Redesigning a minibinder for a nitrite reductase subunit

The target was the small subunit of nitrite reductase (NADH) from Actinoplanes.

Target sequence: MRPIASVHDIPLGEGRTFAVDGDMIAIFRLRDGSVRATSAVCPHKGGPLADGQIDLKQVICPLHLNAWDLRTGCSLSGQPDVAVYPVSIDDDKIMLGD

Starting minibinder: MSLRRLLRILDMMEEAAKANISKEVRQRVLDLADDQIEENPRPEHREAWKRFKERLEAIWKEQD

Backbone model:
Amino acid sequence: MRPIASVHDIPLGEGRTFAVDGDMIAIFRLRDGSVRATSAVCPHKGGPLADGQIDLKQVICPLHLNAWDLRTGCSLSGQPDVAVYPVSIDDDKIMLGD
Amino acid sequence: MSLRRLLRILDMMEEAAKANISKEVRQRVLDLADDQIEENPRPEHREAWKRFKERLEAIWKEQD
């Protein structure tokens, strides 16, 4: 796992996009302080998944209101699954896995 | 995020809600809005979510 950002770059309850090795990765900081990582590109029609609205379980992409489980990447609305990535916080750094 | 950015995102979601989406998707969006109305720490954001929910309910009542 490698450091990609400070946890302070992401407000609680929000997501941000990071470019990592040519991939666009969305990192969400959930209201309980945990982090989740997905592709930033909505699998449906390429919508801005990091702008998606979240609770502790899911993200809803604003373009067509499709939803994905943040832990598993499973579609909750009949679309293809979204890629998810191992992610953690170590000493205020967001650590991204492959 | 700023209130301005939130309002733009909610406007995008409202436009999406005008499509013929399933009742399951409708309920998921309403549940998310309720969570934001209850848990968002910013009063202006809570109010924005409340008004968004009201607009969606009106849209979907008219479609039904």
């Amino acid at each position: 796992m490698r450091p990609i950002a400070s946890v302070h770059d992401i407000p609680l309850g929000e997501g941000r996009t990071f470019a990592v090795d040519g991939d666009m990765i969305a990192i969400f900081r959930l209201r309980d302080g945990s982090v989740r990582a997905t592709s930033a590109v909505c699998p449906h029609k390429g919508g801005p998944l990091a702008d998606g609205q979240i609770d502790l379980k899911q993200v809803i992409c604003p373009l067509h209101l499709n939803a994905w489980d943040l832990r598993t990447g499973c579609s909750l609305s009949g679309q293809p699954d979204v890629a998810v990535y191992p992610v953690s916080i170590d000493d205020d750094k967001i650590m991204l896995g492959d | 995020m700023s209130l301005r950015r939130l309002l733009r995102i909610l406007d995008m979601m409202e436009e999406a809600a005008k499509a013929n989406i399933s009742k399951e998707v409708r309920q998921r969006v309403l549940d998310l809005a309720d969570d934001q109305i209850e848990e968002n720490p910013r009063p202006e954001h809570r109010e924005a979510w409340k008004r968004f929910k009201e607009r969606l309910e009106a849209i979907w009542k008219e479609q039904d």

Nothing here was measured: every structure and outcome came from a prediction model.

The first design carried Val25Thr, in the binder's second helix, and the predicted effect on binding was favorable. Valine had only grazed the target's Leu65, whereas threonine settled against it. The two side chains are nearly the same size, so the gain may have reflected a closer fit. This design became the template, the best so far and the base for further replacements.

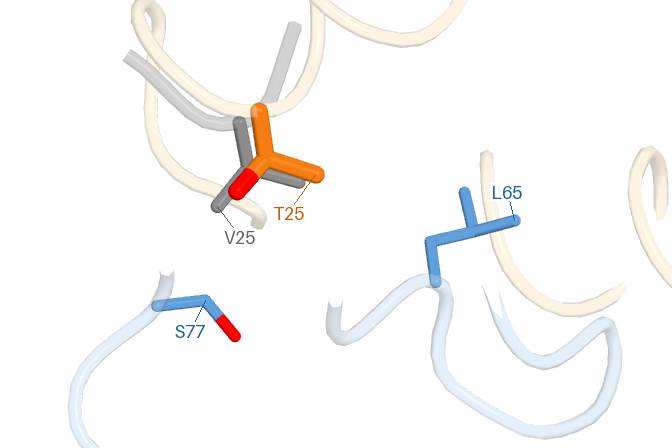
Val25Thr near target Leu65 and Ser77, with the old side chain in gray, the new one in orange and target residues in blue. Only one of the repeated predictions is pictured each time, with dashes for its possible hydrogen bonds; the discussion ignores those that don't recur across predictions.

Glu39Gln, farther along the second helix, was predicted to preserve affinity. Both side chains rested against the target's Arg31. Removing a negative charge beside an arginine might seem costly, but that charge apparently contributed little here. The template kept Glu39.

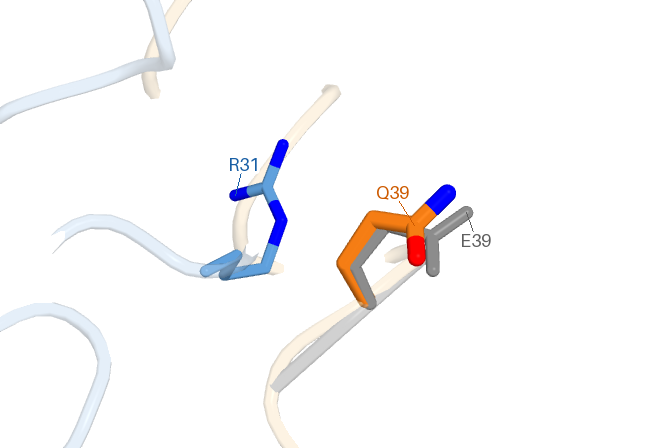
Glu39Gln beside target Arg31.

The Gln36Phe replacement, also in the second helix, reduced predicted affinity. Glutamine had brushed the target's Ile54, and the larger ring made only glancing contact with Ile54 and Gln53. Elsewhere, binder Asp35 lost its salt bridge to target Arg31, and binder Arg5 drew near target Arg16, another positive charge. The ring seemed to disturb the interface while burying little of itself in return.

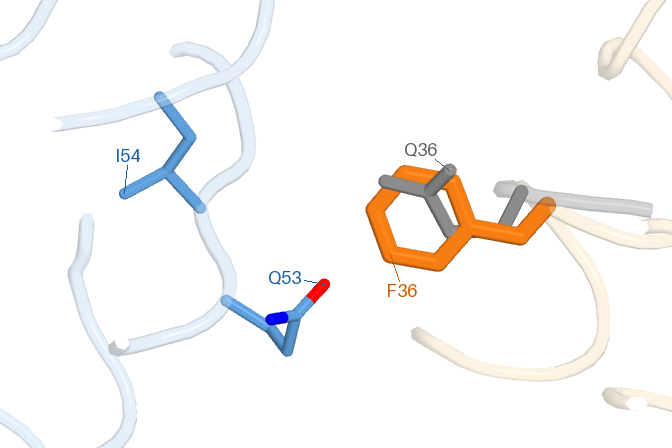
Gln36Phe with target Gln53 and Ile54.

With Ala17Asn, in the first helix, predicted binding went sharply downward. Alanine had lightly touched the target's Leu65, and with asparagine the model could no longer place the binder reliably. A larger, polar side chain may have been hard to accommodate next to that leucine.

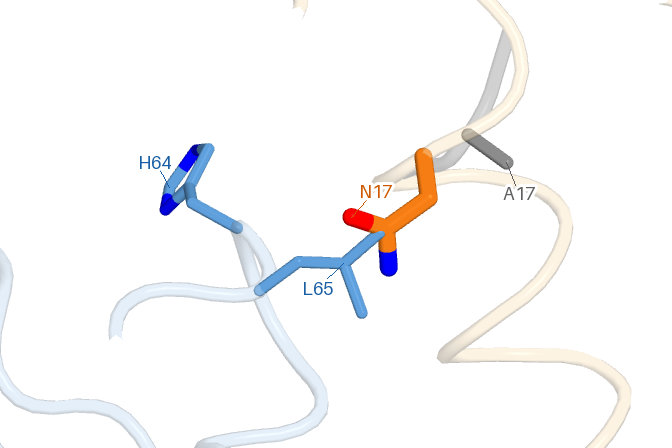
Ala17Asn laid onto the template's pose, near target His64 and Leu65.

Next came its neighbor, Ala16Leu, and the prediction was strongly unfavorable. Alanine had nestled against the target's His64 and Leu65, while the leucine variant gave no dependable complex. A methyl group lets a helix lie very close to its partner, and leucine probably needed more room than this target loop offered.

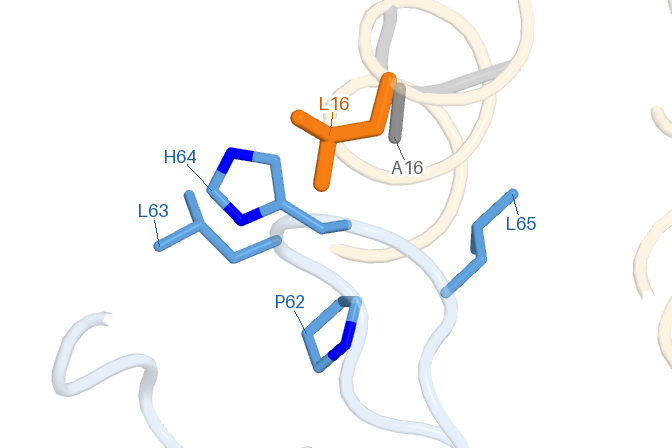
Ala16Leu laid onto the template's pose, with target Pro62, Leu63, His64 and Leu65.

Arg28Ile, in the second helix, was predicted to lower affinity greatly. Arginine had stretched across the target's Gln58, Ile60, Ala67 and Leu76 and made a hydrogen bond to the Leu76 backbone. With isoleucine, the binder's position became uncertain. This short, branched side chain lacks both arginine's reach and its hydrogen bond donors, and either could have mattered.

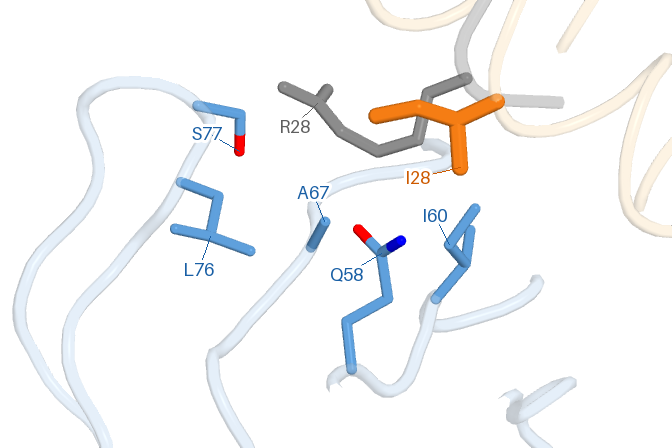
Arg28Ile among target Gln58, Ile60, Ala67, Leu76 and Ser77.

The Arg28Tyr replacement reduced modelled affinity, though less severely. Tyrosine lay against the target's Asp55, Gln58 and Ile60 and hydrogen bonded to the first two, but gave up the contacts with Ala67 and Leu76. Binder Leu32 also came away from target Ile54 and Ile60, and binder Asp35 lost its salt bridge to target Arg31. Binder Met12 picked up target Pro48, yet the new contacts apparently could not repay the losses.

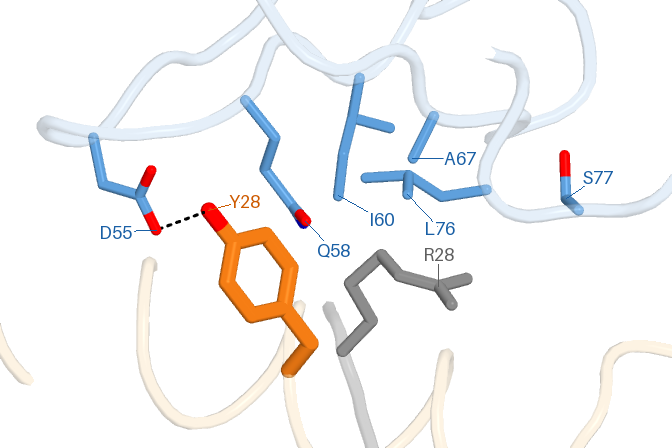
Arg28Tyr among target Asp55, Gln58, Ile60, Ala67 and Leu76.

For Arg28Ala, the direction of predicted binding was steeply down. No convincing bound arrangement emerged, and a methyl group could hardly span the target surface from Gln58 to Leu76. Taken together, the three replacements suggested that this site rewarded a long, flexible side chain able to donate a hydrogen bond to the target backbone. Arg28 stayed in the template.

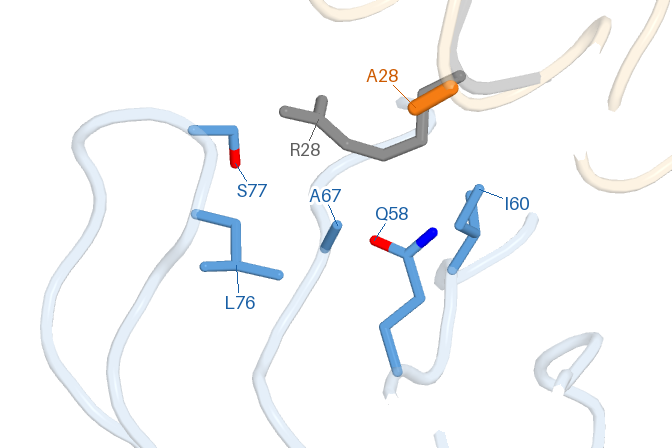
Arg28Ala with target Gln58, Ile60, Ala67, Leu76 and Ser77.

Glu24Ala, early in the second helix, received a favorable prediction for binding. Neither side chain made lasting contact with the target, so the contacts did not explain the gain. Alanine favors helices and might have steadied the one carrying binder Thr25 and Arg28. The replacement joined Val25Thr in the template.

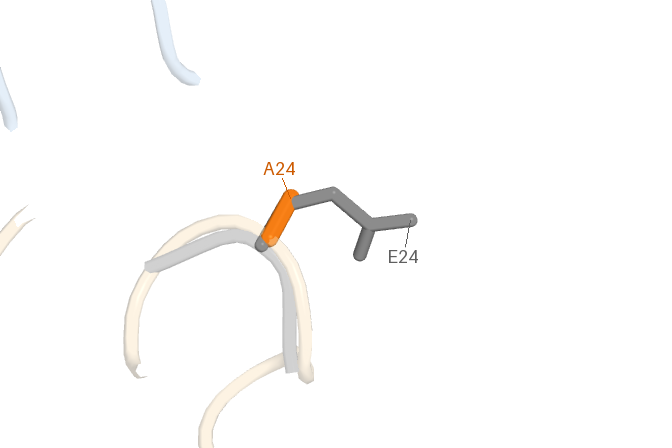
Glu24Ala, with no target residue close enough to draw.

Glu44Ala, in the third helix, was predicted to lower affinity. Here too, neither side chain consistently touched the target, although binder Ile9 lost its packing against target Gln53. The effect may have traveled through the binder's fold. The same exchange of side chains had given opposite results at two sites, and Glu44 was retained.

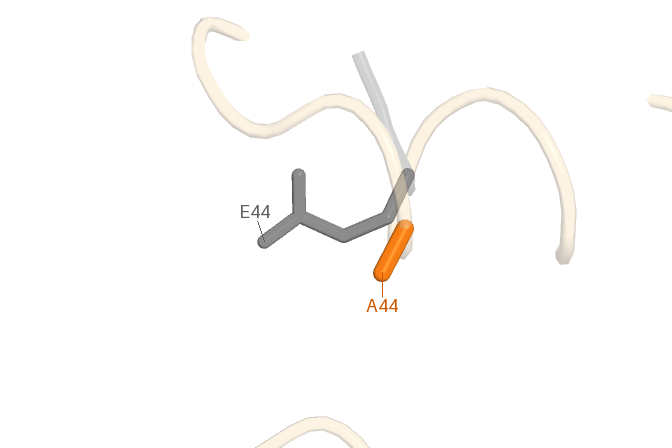
Glu44Ala, with no target residue within drawing range.

The Ala16Pro replacement, in the first helix, greatly reduced predicted affinity. Where alanine had fitted against the target's His64 and Leu65, proline left the model without a trustworthy complex. Proline lacks the backbone hydrogen used in helical hydrogen bonds, so it probably distorted this stretch. Like leucine, it may have spoiled a close approach to the target loop.

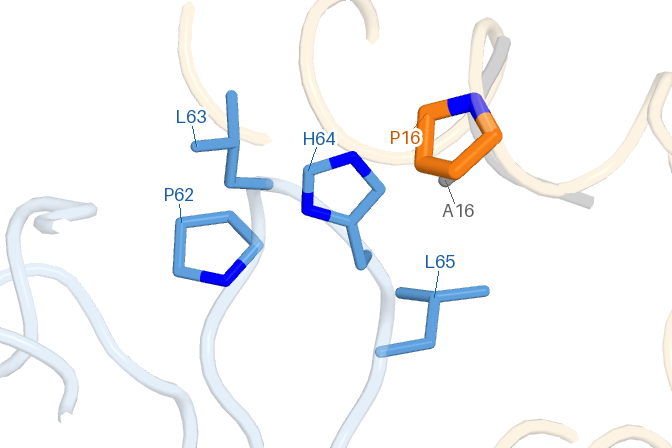
Ala16Pro beside target Pro62, Leu63, His64 and Leu65.

Leu32Phe, in the middle of the second helix, sent predicted binding far downward. Leucine had sat among the target's Gln53, Ile54 and Ile60, and the phenylalanine variant could not be positioned with any certainty. Both residues are hydrophobic, which pointed to size or shape as the problem: a rigid, flat ring may not have fitted the space that leucine filled.

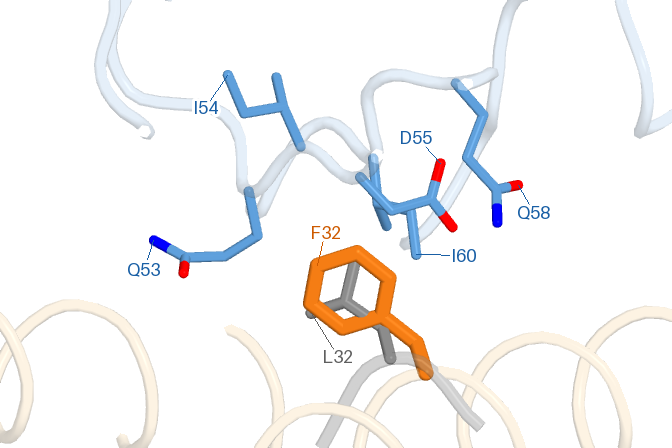
Leu32Phe among target Gln53, Ile54, Asp55, Gln58 and Ile60.

Met12Phe was tried in the first helix, and the computed effect on binding was strongly unfavorable. Methionine had lain along the target's Pro62 and Leu63, but with phenylalanine no clear binding mode appeared. Methionine can bend to follow a surface, and the ring was perhaps too stiff and broad to do the same.

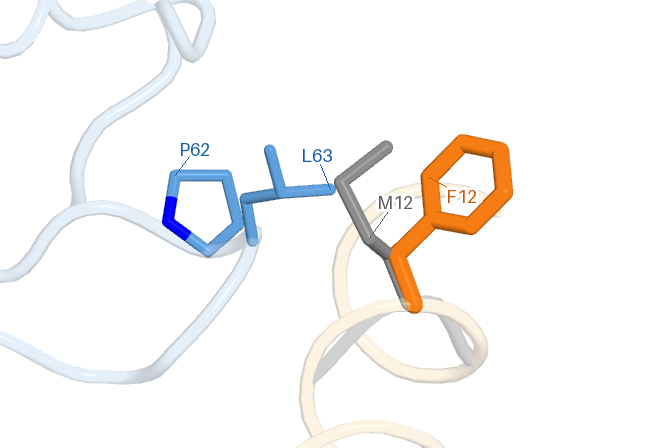
Met12Phe laid onto the template's pose, next to target Pro62 and Leu63.

Glu39Tyr, in the second helix, was predicted to enhance affinity. Like glutamate, tyrosine leaned on the target's Arg31, and an aromatic face can be a good partner for arginine's flat, positive tip. Binder Asp35 also gained contact with target Asp55, while binder Arg28 lost its packing with target Gln58, Ile60 and Ala67. Amid those mixed changes, the ring's pairing with arginine was only a plausible cause. Tyr39 entered the template.

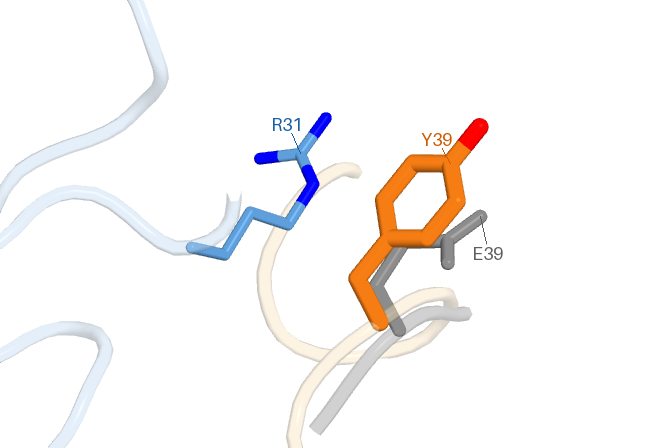
Glu39Tyr beside target Arg31.

The Ile21Lys replacement, in the loop between the first two helices, increased predicted affinity. Isoleucine had skimmed the target's Leu65, and lysine had no persistent target contact, so no new interaction accounted for the result. A charged side chain may simply have suited an exposed loop better than a hydrophobic one. Lys21 was carried forward.

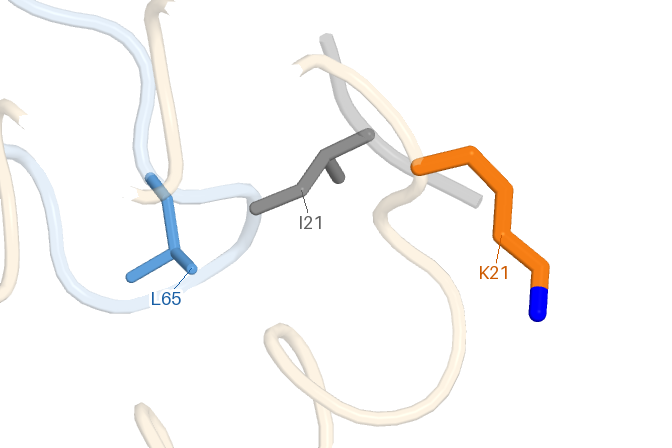
Ile21Lys near target Leu65.

With Tyr39Asp, predicted binding moved downward. The short aspartate scarcely reached the target's Arg31, despite their opposite charges. Binder Asp35 lost its salt bridge to that arginine and sat close to the like charge of target Asp55. Binder Gln36 also lost a hydrogen bond to the target's Ile54 backbone, and binder Arg28 traded packing against target Leu76 for a hydrogen bond to target Gln58. Reach and contact area seemed to count for more than charge at position 39.

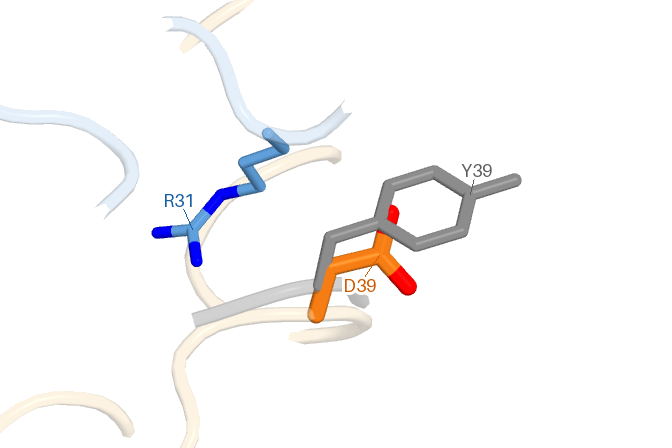
Tyr39Asp beside target Arg31.

Tyr39Phe was evaluated on the same template, and the predicted effect was neutral. Phenylalanine lay against the target's Arg31 as tyrosine had. The two differ only by a hydroxyl group, which suggested that the ring was the useful part. The template kept Tyr39.

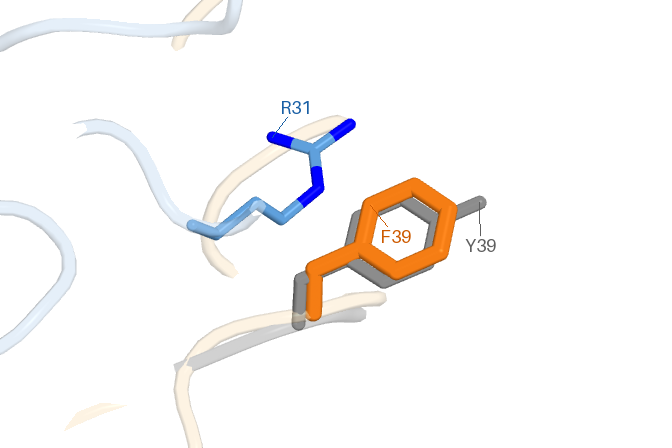
Tyr39Phe beside target Arg31.

The best design overall combined Ile21Lys, Glu24Ala, Val25Thr and Glu39Tyr. It was predicted to be a far better binder than the starting design, and its interface was modelled with confidence.

Final minibinder: MSLRRLLRILDMMEEAAKANKSKATRQRVLDLADDQIEYNPRPEHREAWKRFKERLEAIWKEQD

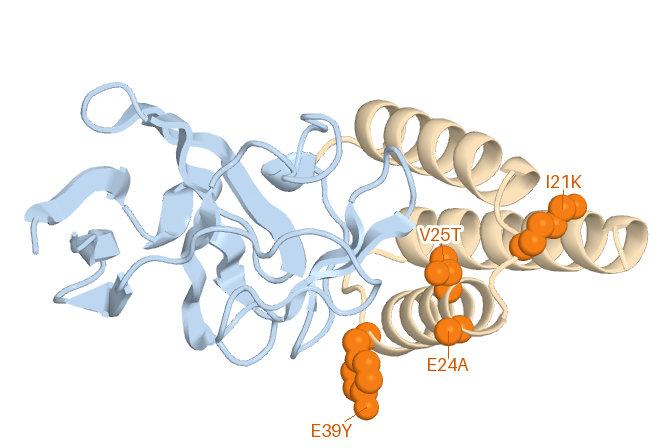
The final complex, with the target in pale blue, the binder in pale orange and the side chains that differ from the start as orange spheres.

The predictions favored preserving a closely fitted core on the binder's first two helices. On the first, Met12, Met13 and Ala16 covered the target stretch from Pro62 to Leu65, with flexible methionine preferred at 12 and small, helix-friendly alanine at 16 and neighboring 17. On the second, Leu32 fitted against target Gln53, Ile54 and Ile60. Arg28 reached the target's Leu76 backbone and, in the final design, again rested on target Gln58 and Ile60. Other contacts were never tested directly, including binder Met1 with target Glu14, binder Arg5 and Ile9 with target Asp51, binder Val29 with target Leu65, and binder Trp49 with target Gln53.

Around that core, the predictions favored threonine at binder position 25 against target Leu65, and an aromatic ring at 39 against target Arg31. They also appeared to favor keeping the salt bridge from binder Asp35 to that arginine, which several poorer designs lost. Away from direct contact, they preferred lysine at 21, alanine at 24 and the original glutamate at 44. They argued against phenylalanine at 12, 32 or 36, bulk or proline at 16, asparagine at 17, a short acidic side chain at 39, and giving up the arginine at 28.